User: The target is a glutathione peroxidase-like protein from Atheta coriaria.

Target sequence: MSQRVTRSAAAAGGKKPTLELPMEAKKVSKPKKTPTAKATKKAEETQKTAAIPENGDKAADDSIYAFTANDIKGTPVSLDKYKGHVCIIVNVASRCGHTKINYQQLVDLYEKYADDKGLKILAFPCNQFGAQEPGTPEAICKFVEKYNVKFDMFEKINVNGPNAHPLYKFLSSKLPDPKGKGDKIKWNFTKFIIDVDGKPVERFTPATKPITLVETLNKYW

Starting nanobody, numbered sequentially along the chain: QVQLVESGGGLVQPGGSLRLSCAASGFSLRNYEVNWYRQVPGQGLEWVTSIGDEENIAYADSVKGRFTVSRDNPKSTVSLQMNSLKPEDTGVYYCMAIQYDDYDDKHWGQGTQVTVSS

Co-folded model of the target and the binder:
């Protein structure tokens, strides 16, 4: 934090200029050991539409298939549509110093493995890191056209903090940062690998180039 | 001491040019993404440009075609060439460096004033 900016008008008291970012997660106390998932029997609100037997199937309790997210057009998508597919879930941004390499290589992976291996890629725009995805759904769609994106673009979400999408709260709780830096998403282009049963199995840092994920993907398809 | 320092700001007439520099001392910018932001009076910070490596650069629409960012890793500097400056470009320009593999390792400069005025 630059304390050289002392009594400048924009920020109070010499605080470095902060971005107009969504509020980051506060320094909450460490999560205590959670109760086991067995106590979640009461959360059967999805019983009406899903008809999924909750008893005896711990994969459903521990999978992405319990979640719904809006696609980039605002249409709700139940993530159980991805059953049987290995997935990459990635938070994306159009204005990052990693954007070009990530989009190019995600497109290359999808082109090579979507038909051959059933690969799915779920991309979630997020403006929480450097304010690098401020655009509307329309602007984001226009941006990704230049990369010929054919994988699934979702609506912009928060991935950290009290307003984080439930999917990302789940992912972060299951797979901490590989560098041991806690649970939070650390920057644009954090990658999660999801197995054919919807379970998060590995998490990769933003610096991991998508093409290098093939070694890990081969373990799961 | 580990520092990130901007320089090159000043007063310039509309249509003029300035070249800002963002220099690291006490550490190397290798493996850092470097971002430029500007504090516009009456508004929050506005993102201007990001540079990862030399092939991964992004610009705000308002500066595309006028501003060029570049990096010189051996000298641990990033430069922002600002051409065809407009009064709307007036502000305090900050650089921020974030390491790709250690996200708690962020550095902000203290800012350099750019004033575009007749």
């Amino acid at each position: 934090m630059s304390q050289r900016v002392t009594r400048s008008a924009a920020a109070a008291g010499g605080k470095k200029p902060t971005l107009e970012l969504p509020m980051e997660a506060k320094k909450v106390s460490k999560p205590k050991k959670t109760p086991t998932a067995k106590a979640t029997k009461k959360a059967e609100e999805t019983q009406k539409t899903a008809a999924i037997p909750e008893n005896g199937d711990k994969a459903a309790d521990d999978s992405i298939y319990a979640f719904t997210a809006n696609d980039i057009k605002g249409t709700p998508v139940s993530l159980d549509k991805y059953k049987g597919h290995v997935c990459i879930i990635v938070n994306v941004a159009s204005r990052c110093g990693h954007t070009k390499i990530n989009y190019q290589q995600l497109v290359d992976l999808y082109e090579k493995y979507a038909d051959d291996k059933g690969l799915k890629i779920l991309a979630f725009p997020c403006n929480q890191f450097g304010a690098q995805e401020p655009g509307t759904p329309e602007a984001i769609c226009k941006f990704v056209e230049k990369y010929n994106v054919k994988f699934d673009m979702f609506e912009k979400i928060n991935v950290n903090g009290p307003n984080a999408h439930p999917l990302y709260k789940f992912l972060s709780s299951k797979l901490p940062d590989p560098k041991g830096k806690g649970d939070k998403i650390k920057w644009n282009f954090t990658k999660f690998i999801i197995d054919v049963d919807g379970k998060p199995v590995e998490r990769f840092t933003p610096a991991t180039k998508p093409i290098t994920l093939v070694e890990t993907l081969n373990k799961y398809w | 001491q580990v520092q990130l320092v901007e320089s090159g700001g000043g007063l310039v007439q509309p249509g003029g040019s300035l070249r800002l520099s963002c220099a690291a001392s006490g550490f190397s910018l290798r493996n850092y993404e470097v971002n430029w932001y500007r504090q516009v009076p009456g508004q929050g910070l506005e993102w201007v440009t990001s540079i990862g490596d030399e092939e991964n650069i992004a610009y705000a629409d308002s500066v595309k075609g006028r501003f060029t960012v570049s990096r010189d890793n051996p000298k641990s500097t990033v430069s922002l060439q600002m051409n065809s400056l407009k009064p709307e470009d007036t502000g305090v320009y900050y650089c921020m460096a974030i390491q790709y593999d250690d996200y708690d390792d962020k550095h902000w400069g203290q800012g350099t004033q750019v004033t575009v005025s007749s």

Advisor: All structures and binding changes discussed here are computed predictions, not measurements.

User: What does K106R in the binder's CDR3 do?

Advisor: Predicted affinity is essentially unchanged. The lysine only grazes target W187, and the arginine, in a shifted pose, only grazes target K186 and W187. Exchanging positive side chains at this margin seems to matter little, and the starting design remains the template.

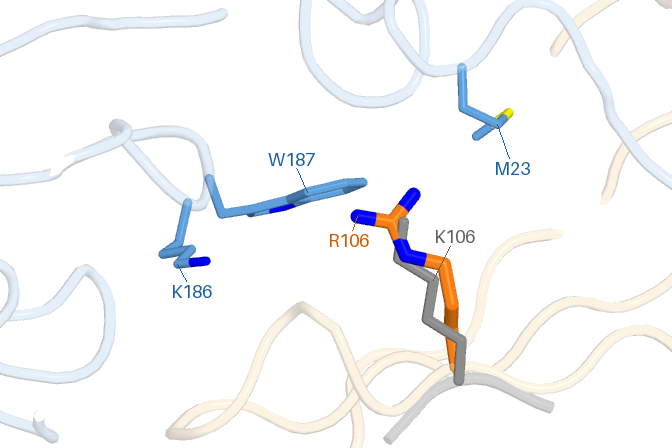
K106R with target M23, K186 and W187; close-ups show the old side chain in gray, the new one in orange and target residues in blue. Dashes in these pictures mark polar contacts in a single prediction; the text goes by what most predictions agree on, which may be fewer bonds.

User: What about S50D in CDR2?

Advisor: It is predicted to impair binding and is dropped. Binder S50 hydrogen-bonds to target Q132 and the backbone of target R95. The candidate has no reliable pose, so any reason is an inference, but aspartate adds a charge and cannot donate a hydrogen bond as serine does.

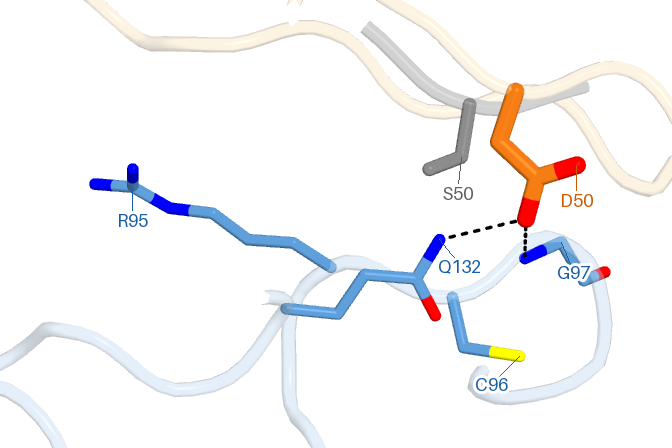
S50D with target R95, C96, G97 and Q132.

User: How does G52L+K106I fare?

Advisor: Predicted affinity increases, and this candidate becomes the template. In CDR2, G52 hardly reaches target G97, whereas leucine rests against target G97 and H98. Binder I106 makes no lasting contact. As the pose shifts, binder E33 trades its hydrogen bond to target Q132 for one to W187, and binder Y100 meets target A207. Leucine plausibly fills empty space, though neither substitution can be credited alone.

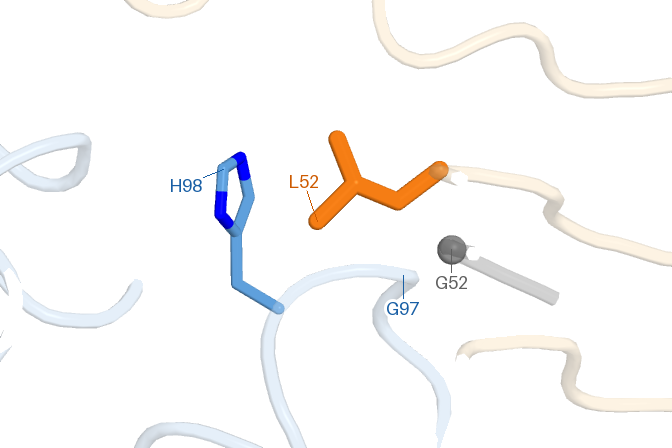
G52L with target G97 and H98.

User: And L52Y+D102H?

Advisor: The pair is computed to be strongly unfavorable, so the template stays. No dependable pose emerges to replace the packing of binder L52 on target G97 and H98, or the salt bridge from CDR3's D102 to target K181. Tyrosine may be too bulky, and histidine removes the negative charge; either or both could be responsible.

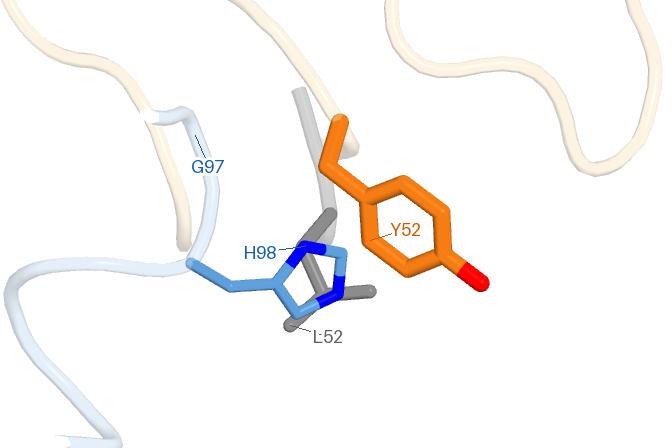
L52Y with target G97 and H98.

User: What happens with Y103Q in CDR3?

Advisor: Predicted affinity decreases, and Y103 is kept. Its ring lies against target K186, W187 and P206, while glutamine merely brushes target K181. Binder Y100 moves onto target W187 and P206, and framework W108 leaves target P22. This patch appears to suit a broad aromatic surface better than a flexible amide.

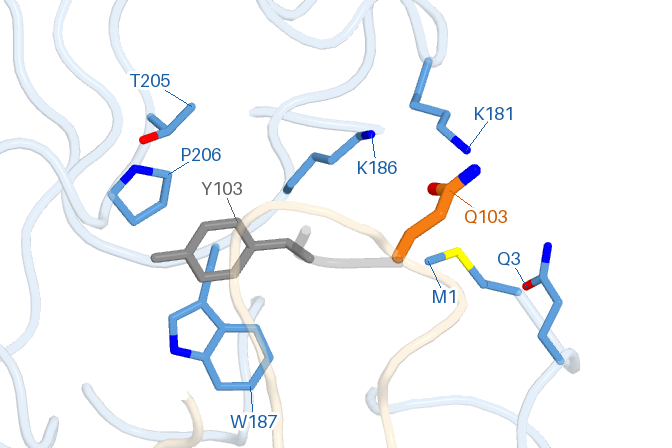
Y103Q with target M1, Q3, K181, K186, W187, T205 and P206.

User: What is the effect of N56A in CDR2?

Advisor: It is predicted to impair binding severely and is discarded. Binder N56 hydrogen-bonds to the backbone of target I101; alanine's methyl cannot, and only skims target G97. The shifted pose also loses hydrogen bonds from binder E33 to the target G97 backbone and from the binder E55 backbone to target K100. Asparagine may therefore help position its neighbors.

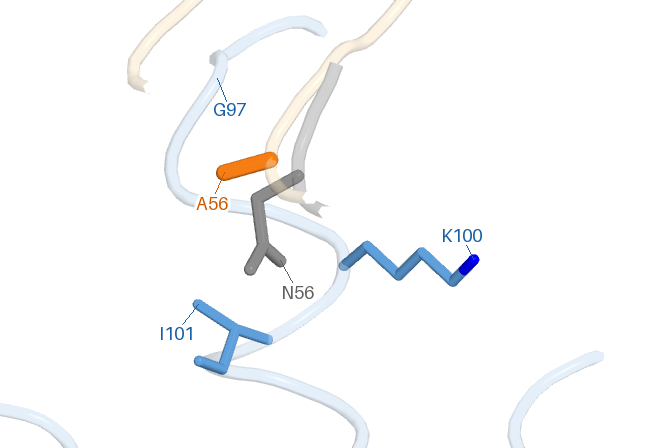
N56A with target G97, K100 and I101.

User: How about I98R+Y100W, both in CDR3?

Advisor: Predicted affinity decreases sharply, so neither is adopted. Arginine preserves isoleucine's packing on target W187 and adds a hydrogen bond to the target K186 backbone. Tryptophan retains tyrosine's contact with target H98 but not A207. Binder D101 gains a backbone bond to target K179, and binder Y103 reaches target D177 and T205. However, target W187 loses its bond to binder E33 and its packing with binder Y103. The larger side chains may disrupt that arrangement, though their effects cannot be separated.

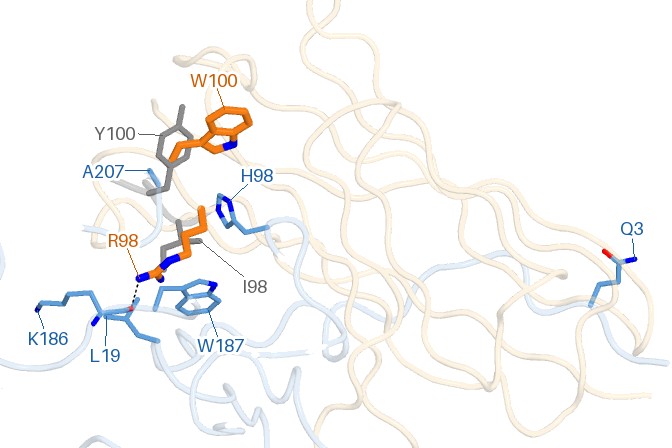
I98R+Y100W with target Q3, L19, H98, K186, W187 and A207.

User: What does L52I do?

Advisor: This substitution is computed to be unfavorable, and leucine stays. Both isomers sit against target G97 and H98, but with isoleucine, binder E33 switches its hydrogen bond from target W187 to H98, and binder Y100 leaves target A207. Branching next to the backbone may fit less well here, nudging the surrounding contacts.

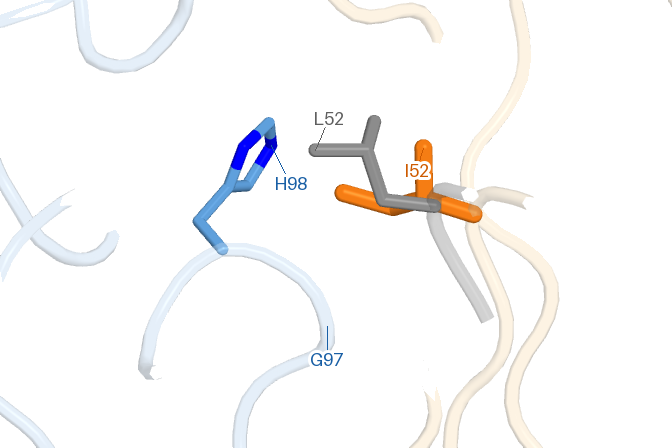
L52I with target G97 and H98.

User: And I98V?

Advisor: Predicted binding is about the same, leaving the template as it is. Valine contacts target W187 as isoleucine does, although the pose shifts and binder W108 separates from target P22. A smaller nonpolar side chain seems sufficient beside the tryptophan.

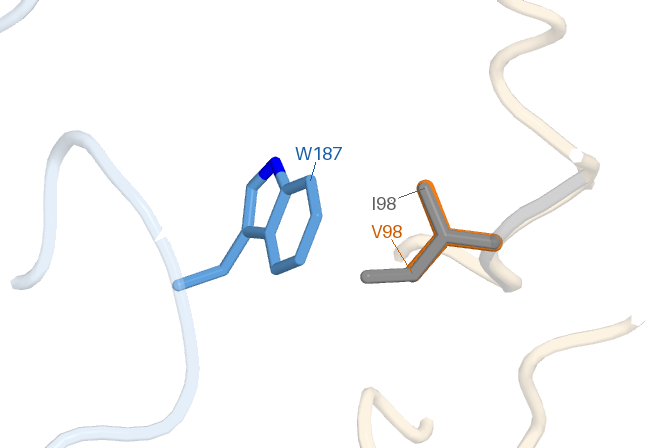
I98V with target W187, the old binder laid onto the new pose.

User: How does N56Y fare?

Advisor: A large decrease in affinity is predicted, so N56 remains. The candidate cannot be placed with confidence, leaving its contacts unknown. Since alanine also fares badly, the likely need is for asparagine's compact amide and its bond to the target I101 backbone.

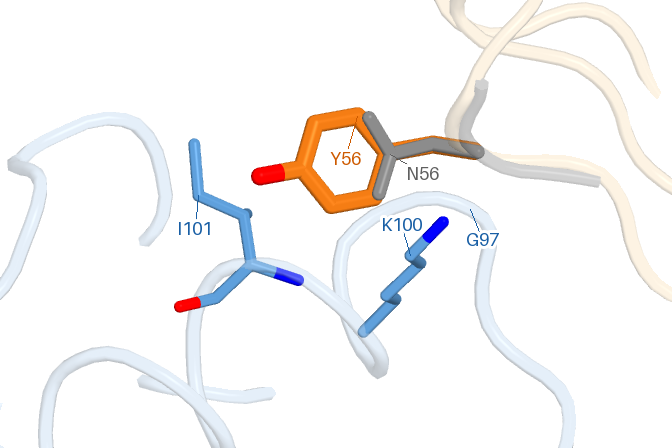
N56Y with target G97, K100 and I101, the variant laid onto the earlier design's pose.

User: What about I98V+D101H?

Advisor: The combination is computed to be roughly neutral and is not carried forward. Valine again rests on target W187, and binder W108 again leaves target P22. At CDR3 position 101, aspartate and histidine both just brush target K179 and A207, which may explain why losing the charge matters little.

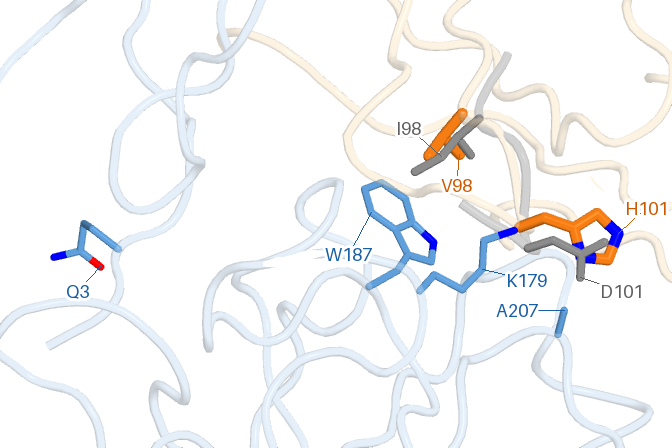
I98V+D101H with target Q3, K179, W187 and A207.

User: What happens with Y100T?

Advisor: It is predicted to improve binding and joins G52L+K106I in the template. Tyrosine presses against target H98 and A207, while threonine scarcely reaches them. In the adjusted pose, binder D104 gains packing against target K186. A smaller residue may let CDR3 settle more comfortably, even though it makes less contact itself.

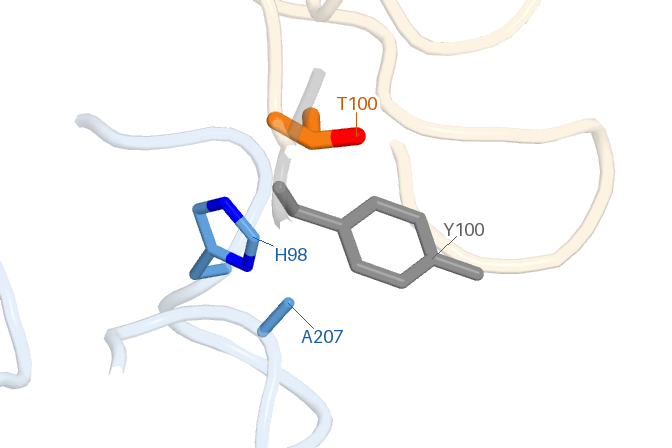
Y100T with target H98 and A207.

User: What does D101E do?

Advisor: Predicted affinity holds about level, and the template keeps D101. The longer glutamate turns a glancing contact with target K179 into a salt bridge. The cost of shedding water and ordering two flexible side chains may offset that attraction.

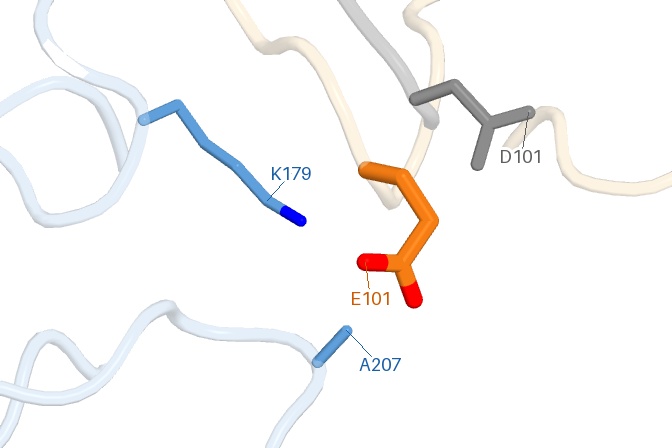
D101E with target K179 and A207.

User: And L52T+I106T?

Advisor: Together they are predicted to impair binding greatly, and both are dropped. Binder T52 still meets target G97 and H98, while position 106 exchanges a faint contact with target L19 for one with A11. Binder E33 loses its hydrogen bonds to target G97 and W187, and binder S50 leaves target C96. Threonine branches like isoleucine, so the result echoes L52I, but I106T may contribute too.

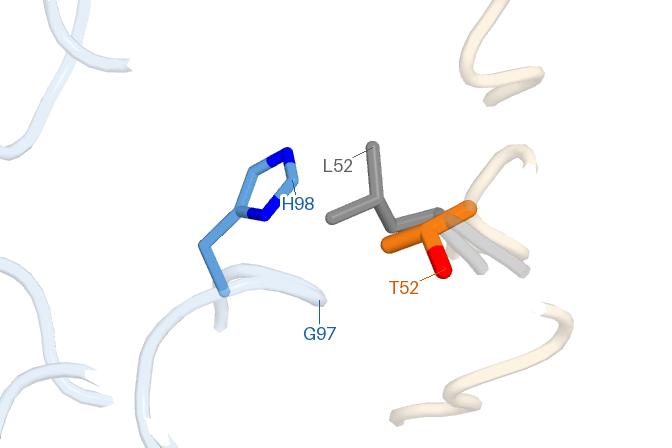
L52T with target G97 and H98.

User: How about I98P?

Advisor: Little change in binding is predicted, so I98 stays. Proline's nonpolar ring maintains the contact with target W187. Binder E33 gains packing on target G97, while binder Y103 loses a hydrogen bond to the target A207 backbone and binder D104 no longer rests on target K186. These changes may roughly cancel.

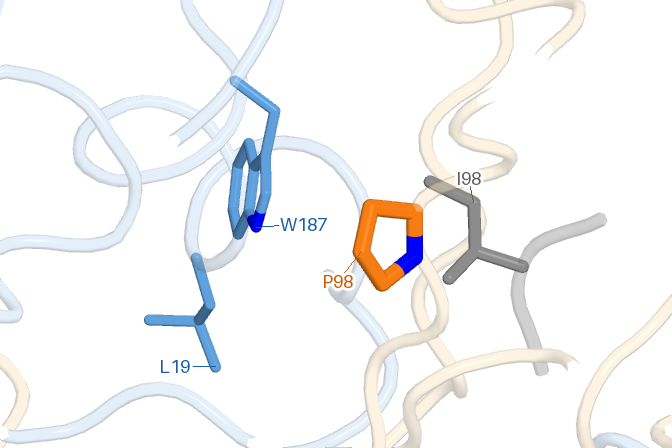
I98P with target L19 and W187.

User: What is the effect of N35Y in CDR1?

Advisor: It is computed to be unfavorable and is set aside. Asparagine hydrogen-bonds to target Q132; tyrosine instead lies against target C96, Q132 and W187 and bonds to the G97 backbone. Binder Y37 gains a bond to target Q132, but binder E33 gives up its bond to target G97 and engages H98, and binder Y103 loses its bond to target A207. The ring seems to make contacts at its neighbors' expense.

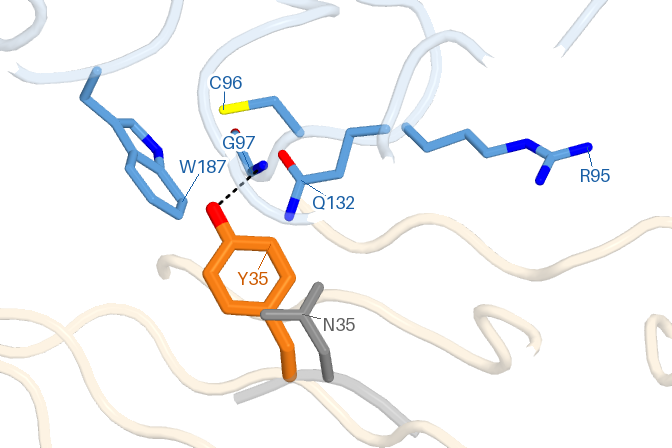
N35Y with target R95, C96, G97, Q132 and W187.

User: How does Q99G in CDR3 fare?

Advisor: Predicted affinity increases greatly, making this candidate the template. Neither glutamine nor glycine has a persistent target contact. The pose shifts and binder E33 gains packing on target G97, but I98P produces that too without benefit, so the contacts do not explain the gain. Glycine might allow a more suitable loop shape.

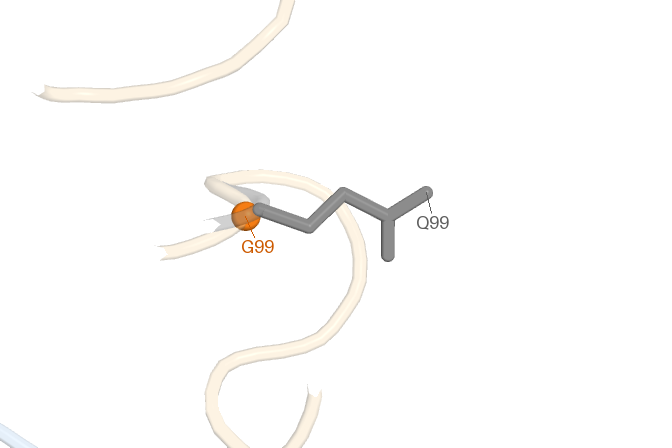
Q99G, with no target residue close enough to be drawn.

User: Which design comes out best, and what does this target want from a binder?

Advisor: The best carries G52L+Q99G+Y100T+K106I. It has a confidently modelled interface and is predicted to bind far better than the starting design.

Final sequence: QVQLVESGGGLVQPGGSLRLSCAASGFSLRNYEVNWYRQVPGQGLEWVTSILDEENIAYADSVKGRFTVSRDNPKSTVSLQMNSLKPEDTGVYYCMAIGTDDYDDIHWGQGTQVTVSS

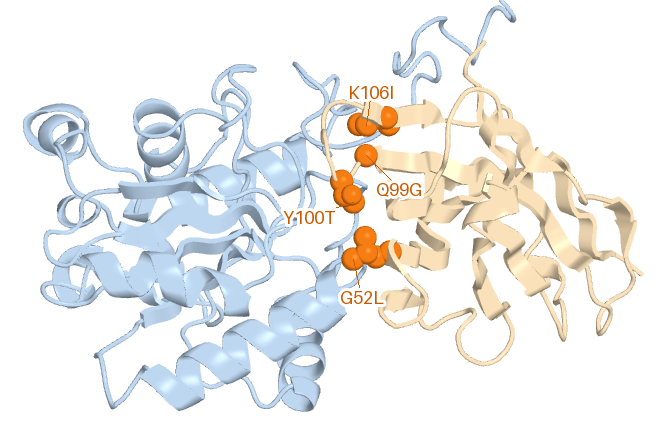
The final complex, with the target pale blue, the binder pale orange and side chains that differ from the start as orange spheres.

The predictions favor a polar network around target G97, Q132 and W187. Binder E33 bonds to the target G97 backbone and W187, while compact binder N35 and S50 bond to target Q132. Binder N56 supplies an amide for the target I101 backbone.

For packing, they favor leucine at binder position 52 against target G97 and H98, a modest nonpolar residue at 98 against target W187, and tyrosine at 103 across target K186, W187, P206 and A207. Acidic binder D102 and D104 pair with target K181 and K186, and framework Y37, W47 and W108 add aromatic contacts, though none of these is varied alone. Within CDR3, glycine at 99 and threonine at 100 are preferred despite little direct contact, and position 101 is tolerant.

The predictions argue against replacing binder N56 or Y103, placing aspartate at 50 or a large ring at 35, branching near the backbone at 52, and enlarging 98 and 100 together. Extra contacts tend to bring no predicted benefit when they displace the hydrogen bonds of binder E33.